User: How does this starting nanobody sit on large ribosomal subunit protein uL24?

Target: MSEKPRKQRKKRENASHHRKRKIMSSNLSEELRDEYGTRSLPVREGDEVEIMRGQFKGYVNKVAEVDRRNEKIYVEKVTVEKADESKEPYGIHPSNLKITDLDLSDPWRKEKVENIAEEEGS

Starting nanobody: EVQLVESGGGLVQPGRSLTLSCAASGSIISRYEVGWYRQAPGKQRELVAAIIGENPQYADSVKGRFTISRDNAKNSIYLQMNSLRPEDTALYYCARLNGSSDDPDYWGQGTQVTVSS

Computed backbone of the complex, before any changes:
Amino acid sequence: MSEKPRKQRKKRENASHHRKRKIMSSNLSEELRDEYGTRSLPVREGDEVEIMRGQFKGYVNKVAEVDRRNEKIYVEKVTVEKADESKEPYGIHPSNLKITDLDLSDPWRKEKVENIAEEEGS
Amino acid sequence: EVQLVESGGGLVQPGRSLTLSCAASGSIISRYEVGWYRQAPGKQRELVAAIIGENPQYADSVKGRFTISRDNAKNSIYLQMNSLRPEDTALYYCARLNGSSDDPDYWGQGTQVTVSS
Repeated sequence: MSEKPRKQRKKRENASHHRKRKIMSSNLSEELRDEYGTRSLPVREGDEVEIMRGQFKGYVNKVAEVDRRNEKIYVEKVTVEKADESKEPYGIHPSNLKITDLDLSDPWRKEKVENIAEEEGS
Repeated sequence: EVQLVESGGGLVQPGRSLTLSCAASGSIISRYEVGWYRQAPGKQRELVAAIIGENPQYADSVKGRFTISRDNAKNSIYLQMNSLRPEDTALYYCARLNGSSDDPDYWGQGTQVTVSS
């Protein structure tokens, strides 16, 4: 038994009522809602997302990092310039993202998402 | 098919202004990094300005003089060029960048800007 399934299960078990607001879910595109029968899913690295609000509104790229502690998602190339002209990643709250393509390279995520689709497509 | 069509180039005197336009079709450009490049005779094509959403970036040589903007309803981007100098003389290209690459994947045919007295 690998450590990965254990660590993933431990994180989910620590999502108490007080901590459930830190489950980093974003709405799905209408195409994905039709395909999978759900309105939203937890965001993963590698998902393609559209930024729905703010200075980057409309931009589409892949998720580079999910920071659950600070409730921020970092999208590829989405940075702001600091005073010394270096670039700093710009964190986006999940409510301001829309998932346009899912990264299903993780077999457990793929199975979970496909089970949702079967239950909704009855 | 993606098409980018530039307009607004011309011959102007130093110190004057021009506005370049780029109309896109076949692609929703708000989803991409888009920008302006230029190529002077005998030189390599260089980035002038790029924009993601409403967040612009500029080459040092044009900061404070040029402004990139976009109009998503018209699927278009613009370059306002103020205080033009002879060294701004070049063929200006509109370009769309792939999210995974630093290089554009689509180019317009270019519009000539010539700054001379």

Model: All three CDR loops take part. With each chain numbered sequentially, binder Ile52 in CDR2 rests against target Phe56, Tyr59 and Lys77, while binder Glu54 and Asn55 hydrogen-bond to target Gln55. In CDR1, Arg31 pairs backbones with target Val60, and binder Glu33 forms a salt bridge with target Lys77. The CDR3 backbone hydrogen-bonds to target Asn61 and Lys77.

The structures, and each swap's effect on binding, are computed rather than measured. Every variant is compared with the reference, the best design so far.

User: What does tyrosine in place of Ile52 do?

Model: It is predicted to be strongly deleterious. Isoleucine nestles among target Phe56, Tyr59 and Lys77, whereas the variant cannot be placed reliably. The larger ring probably does not fit there.

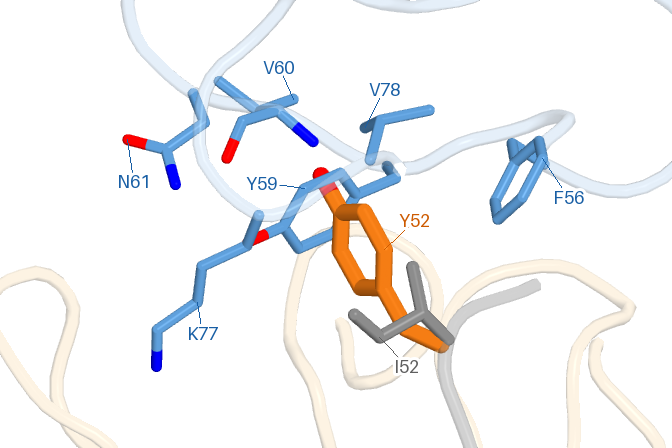
Tyrosine (orange) in place of Ile52 (gray), overlaid on the reference pose, with target residues including Phe56, Tyr59 and Lys77 in blue. Throughout, dashed lines are the polar contacts of just the one model drawn; the text goes by what most predictions agree on, which may be fewer bonds.

User: And proline in place of Asn55?

Model: That swap is computed to be highly unfavorable. Asparagine hydrogen-bonds to target Gln55 and lies against Phe56; with proline, no dependable binding mode emerges. Proline lacks that polar side chain and may also distort CDR2.

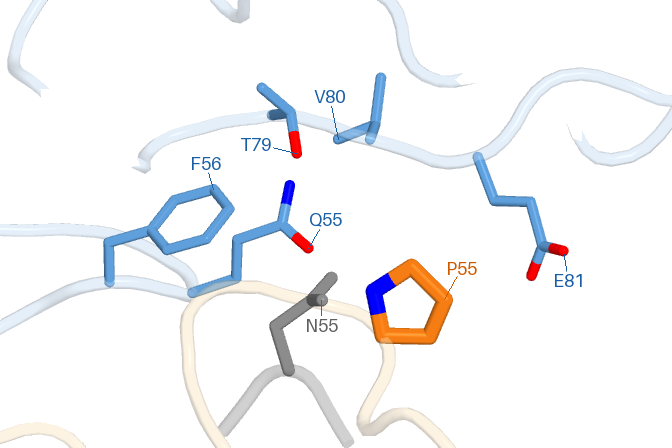
Proline in place of Asn55, overlaid on the reference pose near target Gln55 and Phe56.

User: What about serine in place of Gly53?

Model: Serine is predicted to be severely deleterious. This CDR2 glycine only grazes target Gln55, Phe56 and Lys57, yet the variant's placement becomes uncertain. The loop may need glycine's small size or unusual backbone angles.

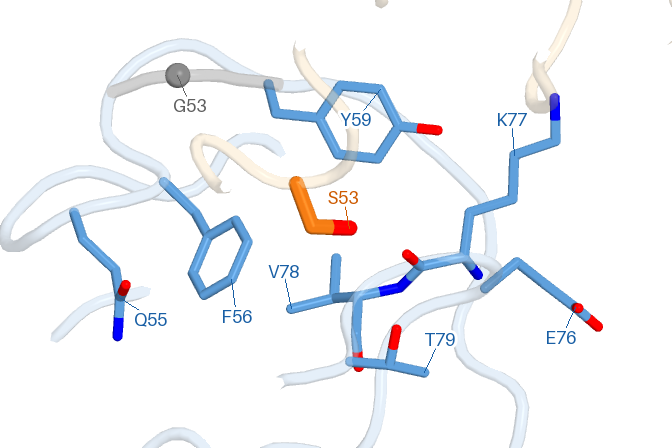
Serine in place of Gly53, overlaid on the reference pose near target Gln55, Phe56 and Tyr59.

User: How does tyrosine in place of Ser30 fare?

Model: It is predicted to be neutral, so the reference stands. The CDR1 serine brushes target Lys57, Gly58 and Tyr59, while tyrosine leans on Gly58. Elsewhere, binder Lys63 gains a salt bridge with target Glu85, but these additions bring no net benefit.

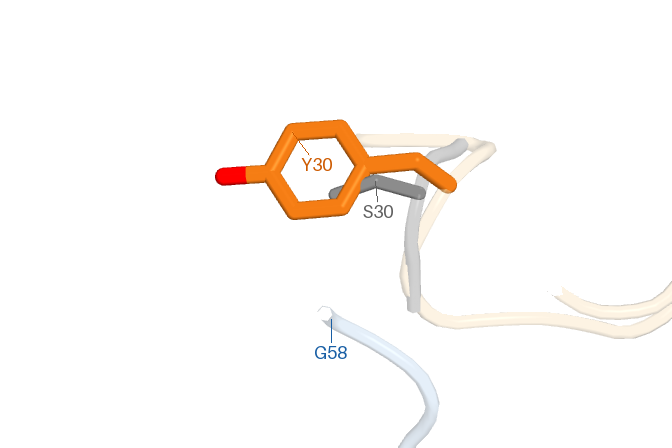
Tyrosine in place of Ser30, beside target Gly58.

User: What happens with glutamine in place of Glu54?

Model: This variant is computed to be favorable and becomes the reference. Both residues make the same backbone-to-backbone hydrogen bond with target Gln55, so the contacts do not explain the gain. Shedding a negative charge at the interface may help.

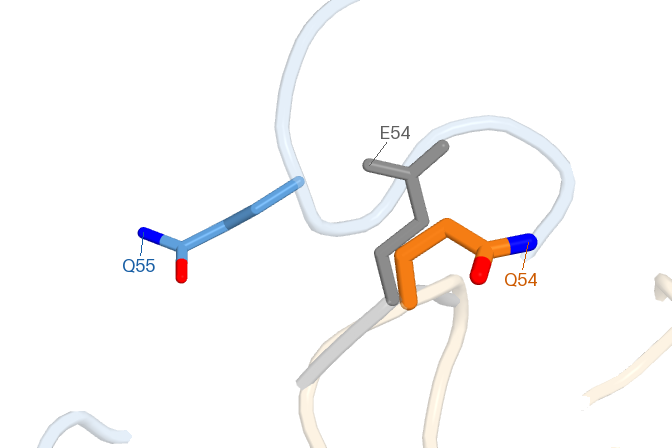
Glutamine in place of Glu54, beside target Gln55.

User: And phenylalanine in place of Ser30?

Model: The swap is predicted to be deleterious. Serine skims target Gly58 and Tyr59, and phenylalanine rests on Gly58. Binder Lys63 gains a salt bridge with target Glu81, but binder Asn98 loses its backbone hydrogen bond to target Lys77. That loss, absent with tyrosine, may explain why the two rings fare differently.

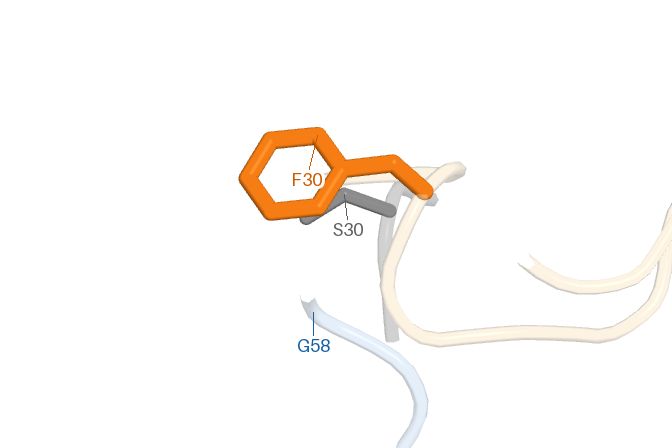
Phenylalanine in place of Ser30, beside target Gly58.

User: What does arginine in place of Gly99 do?

Model: It is predicted to be beneficial and joins Gln54 in the reference. Glycine offers only a backbone hydrogen bond to target Asn61. Arginine keeps it, forms a salt bridge with target Glu48, hydrogen-bonds to the backbone of target Val60, and lies along Val60 and Asn61. Its long stem and positive tip seem well matched to these strands.

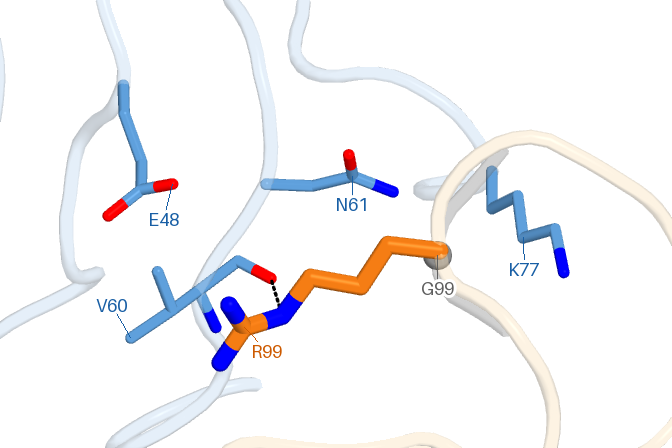
Arginine in place of Gly99, with target Glu48, Val60 and Asn61.

User: What about proline in place of Tyr32?

Model: Proline here is computed to be very unfavorable. Tyrosine makes only glancing contact with target Tyr59, but the variant has no trustworthy pose. Proline may bend CDR1 between Arg31 and Glu33, which both engage the target.

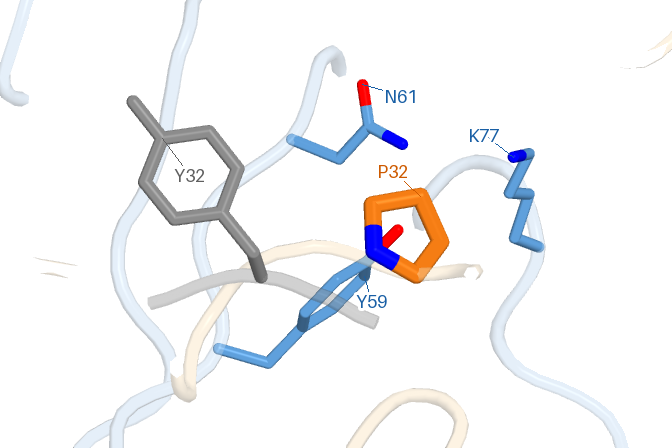
Proline in place of Tyr32, overlaid on the reference pose near target Tyr59, Asn61 and Lys77.

User: And isoleucine in place of Arg31?

Model: It is predicted to be strongly deleterious. Both residues rest on target Val60 and pair with its backbone, so the contacts leave the drop unexplained. Arginine's charge or flexible reach may matter.

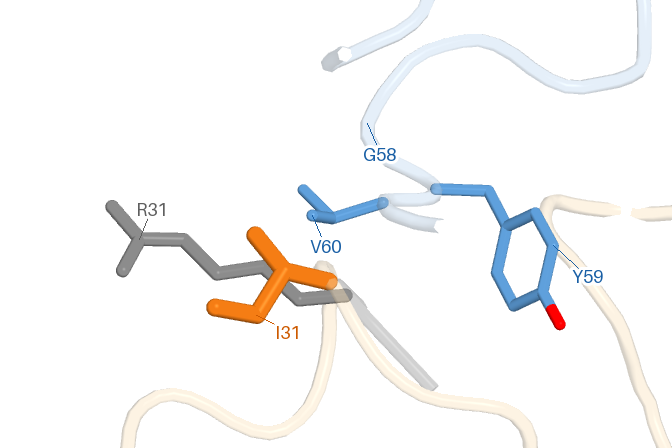
Isoleucine in place of Arg31, with target Gly58, Tyr59 and Val60.

User: How does phenylalanine in place of Tyr32 fare?

Model: This swap is predicted to be neutral and is not kept. Either ring just brushes target Tyr59. The hydroxyl appears dispensable, which fits the idea that proline's problem here lies in the backbone.

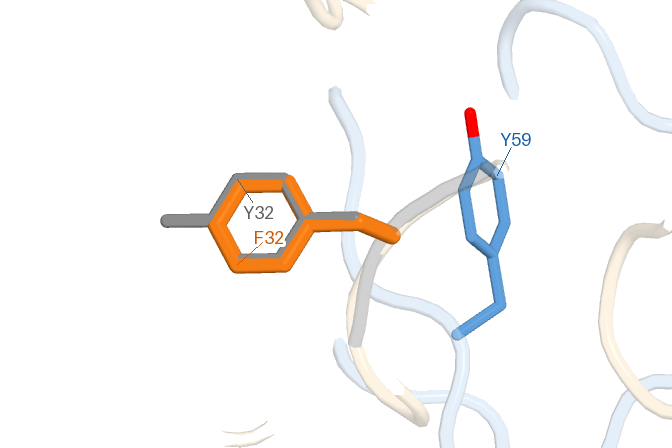
Phenylalanine in place of Tyr32, beside target Tyr59.

User: What happens with aspartate in place of Asn98?

Model: The change is predicted to be neutral, and asparagine stays. Both residues hydrogen-bond to target Lys77 through the CDR3 backbone, which probably explains why a similarly sized side chain is tolerated.

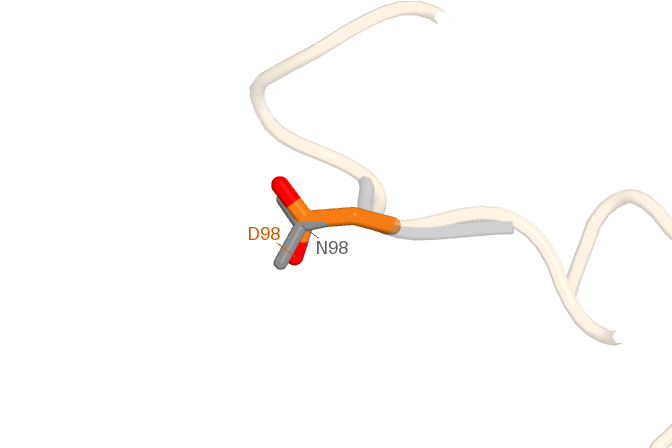
Aspartate in place of Asn98, with no target residue near enough to show.

User: And glutamine in place of Leu97?

Model: It is computed to be unfavorable. Neither residue keeps a lasting contact with the target, so the interface offers no direct explanation. Leucine may help support the shape of CDR3.

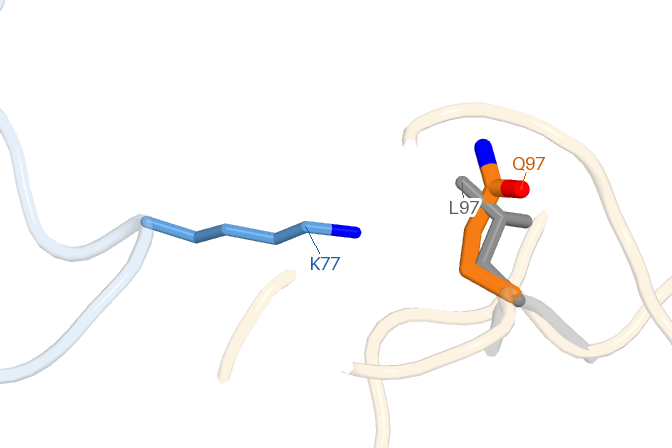
Glutamine in place of Leu97, with target Lys77.

User: What does tyrosine in place of Arg99 do?

Model: Tyrosine is predicted to be highly deleterious. It retains the backbone hydrogen bond to target Asn61 and lies against Asn61 and Lys62, but loses the salt bridge with target Glu48 and the contacts with Val60. This suggests arginine's advantage over glycine involves charge and hydrogen bonding, beyond mere bulk.

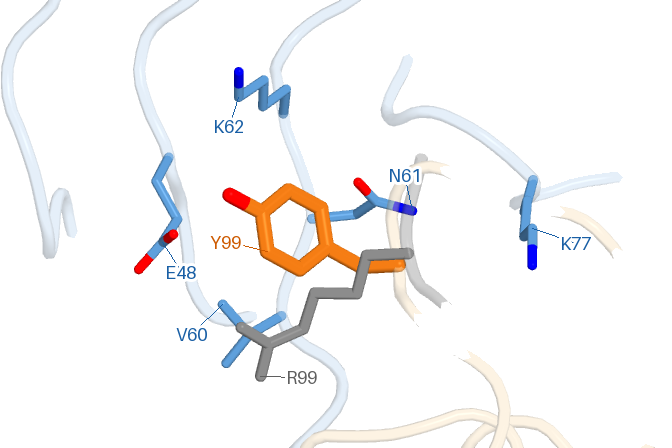
Tyrosine in place of Arg99, with target Glu48, Val60, Asn61 and Lys62.

User: What about valine in place of Asn55?

Model: Valine is computed to be favorable and enters the reference alongside Gln54 and Arg99. It gives up asparagine's hydrogen bond to target Gln55 and instead sits against both Gln55 and Phe56. A compact nonpolar group probably suits that aromatic surface better.

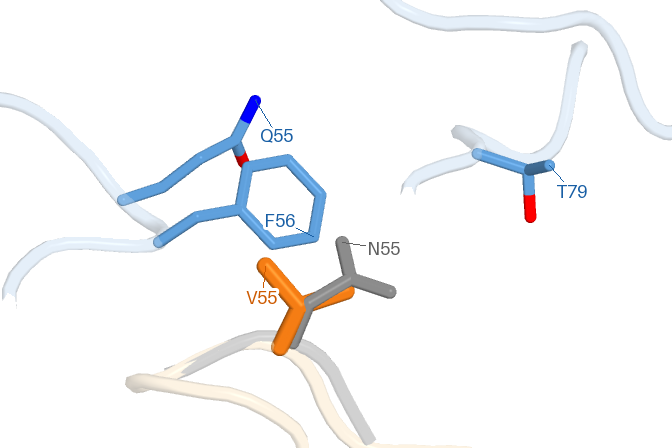
Valine in place of Asn55, with target Gln55, Phe56 and Thr79.

User: How does lysine in place of Ile28 fare?

Model: It is predicted to be neutral, leaving the reference unchanged. Neither side chain at this CDR1 position steadily engages the target. Binder Arg31 picks up a salt bridge with target Glu50, without an overall gain.

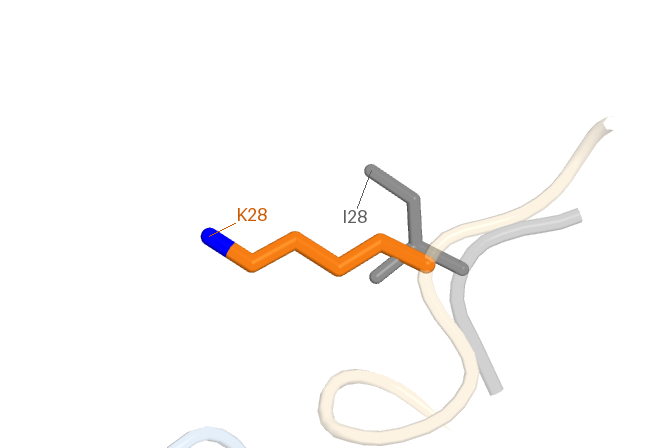
Lysine in place of Ile28, with no target residue near enough to show.

User: And proline in place of Gln54?

Model: That variant is computed to be strongly unfavorable. Glutamine pairs backbones with target Gln55, while the proline variant cannot be positioned with confidence. Proline's rigid ring and missing amide hydrogen could disrupt that pairing, which glutamate and glutamine both allow.

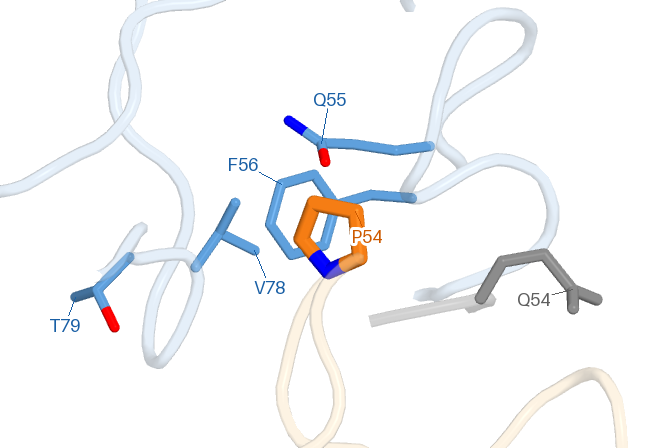
Proline in place of Gln54, overlaid on the reference pose near target Gln55 and Phe56.

User: What happens with aspartate in place of Val55?

Model: It is predicted to be severely deleterious. Valine rests against target Gln55 and Phe56, but aspartate yields no reliable complex. Stripping water from a carboxylate beside an aromatic ring is probably costly, consistent with uncharged asparagine falling between the two.

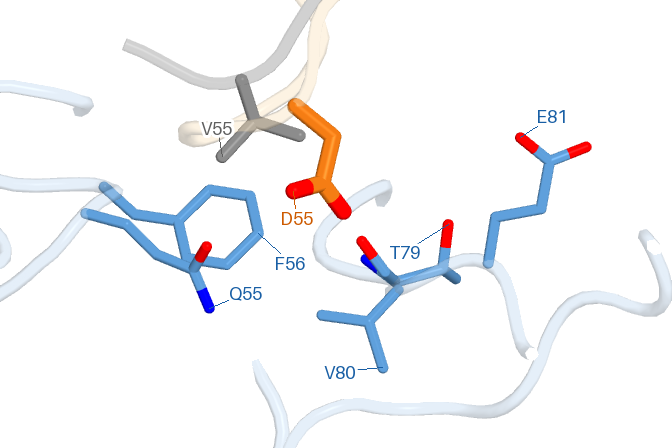
Aspartate in place of Val55, overlaid on the reference pose near target Gln55, Phe56 and Glu81.

User: Which design comes out best?

Model: The one with glutamine in place of Glu54, valine in place of Asn55 and arginine in place of Gly99. It is computed to be far more favorable than the start. Its interface is confidently modelled and also includes a hydrogen bond from binder Gln57 to target Lys87.

Final nanobody: EVQLVESGGGLVQPGRSLTLSCAASGSIISRYEVGWYRQAPGKQRELVAAIIGQVPQYADSVKGRFTISRDNAKNSIYLQMNSLRPEDTALYYCARLNRSSDDPDYWGQGTQVTVSS

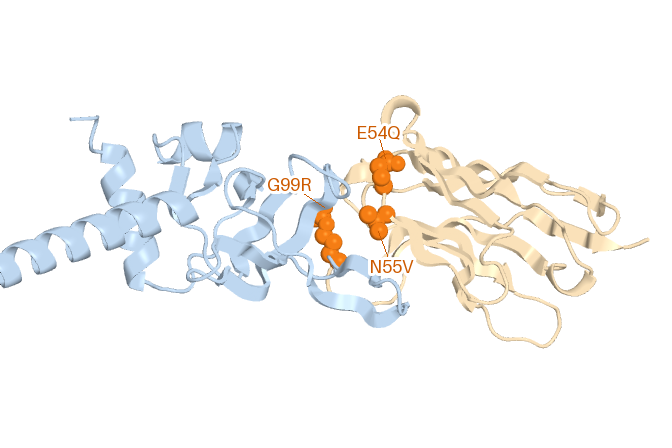
The whole final complex, with the target pale blue, the binder pale orange and the side chains that differ from the start as orange spheres.

User: What does this target want from a binder?

Model: The predictions favor a compact CDR2 against target Gln55, Phe56 and Tyr59: isoleucine at binder position 52, glycine at 53, uncharged glutamine at 54 and small, nonpolar valine at 55. They also favor arginine at binder position 99, reaching target Glu48, and at binder position 31, beside target Val60. Target Lys77 stays held by the CDR3 backbone and binder Glu33, though no variant tests that salt bridge.

Within the binder, the predictions argue against proline at 32, 54 or 55, extra bulk at 52 or 53, negative charge at 55, and glutamine at 97. Conservative swaps at 32 and 98 and lysine at 28 appear tolerated, while an aromatic ring at 30 is at best neutral.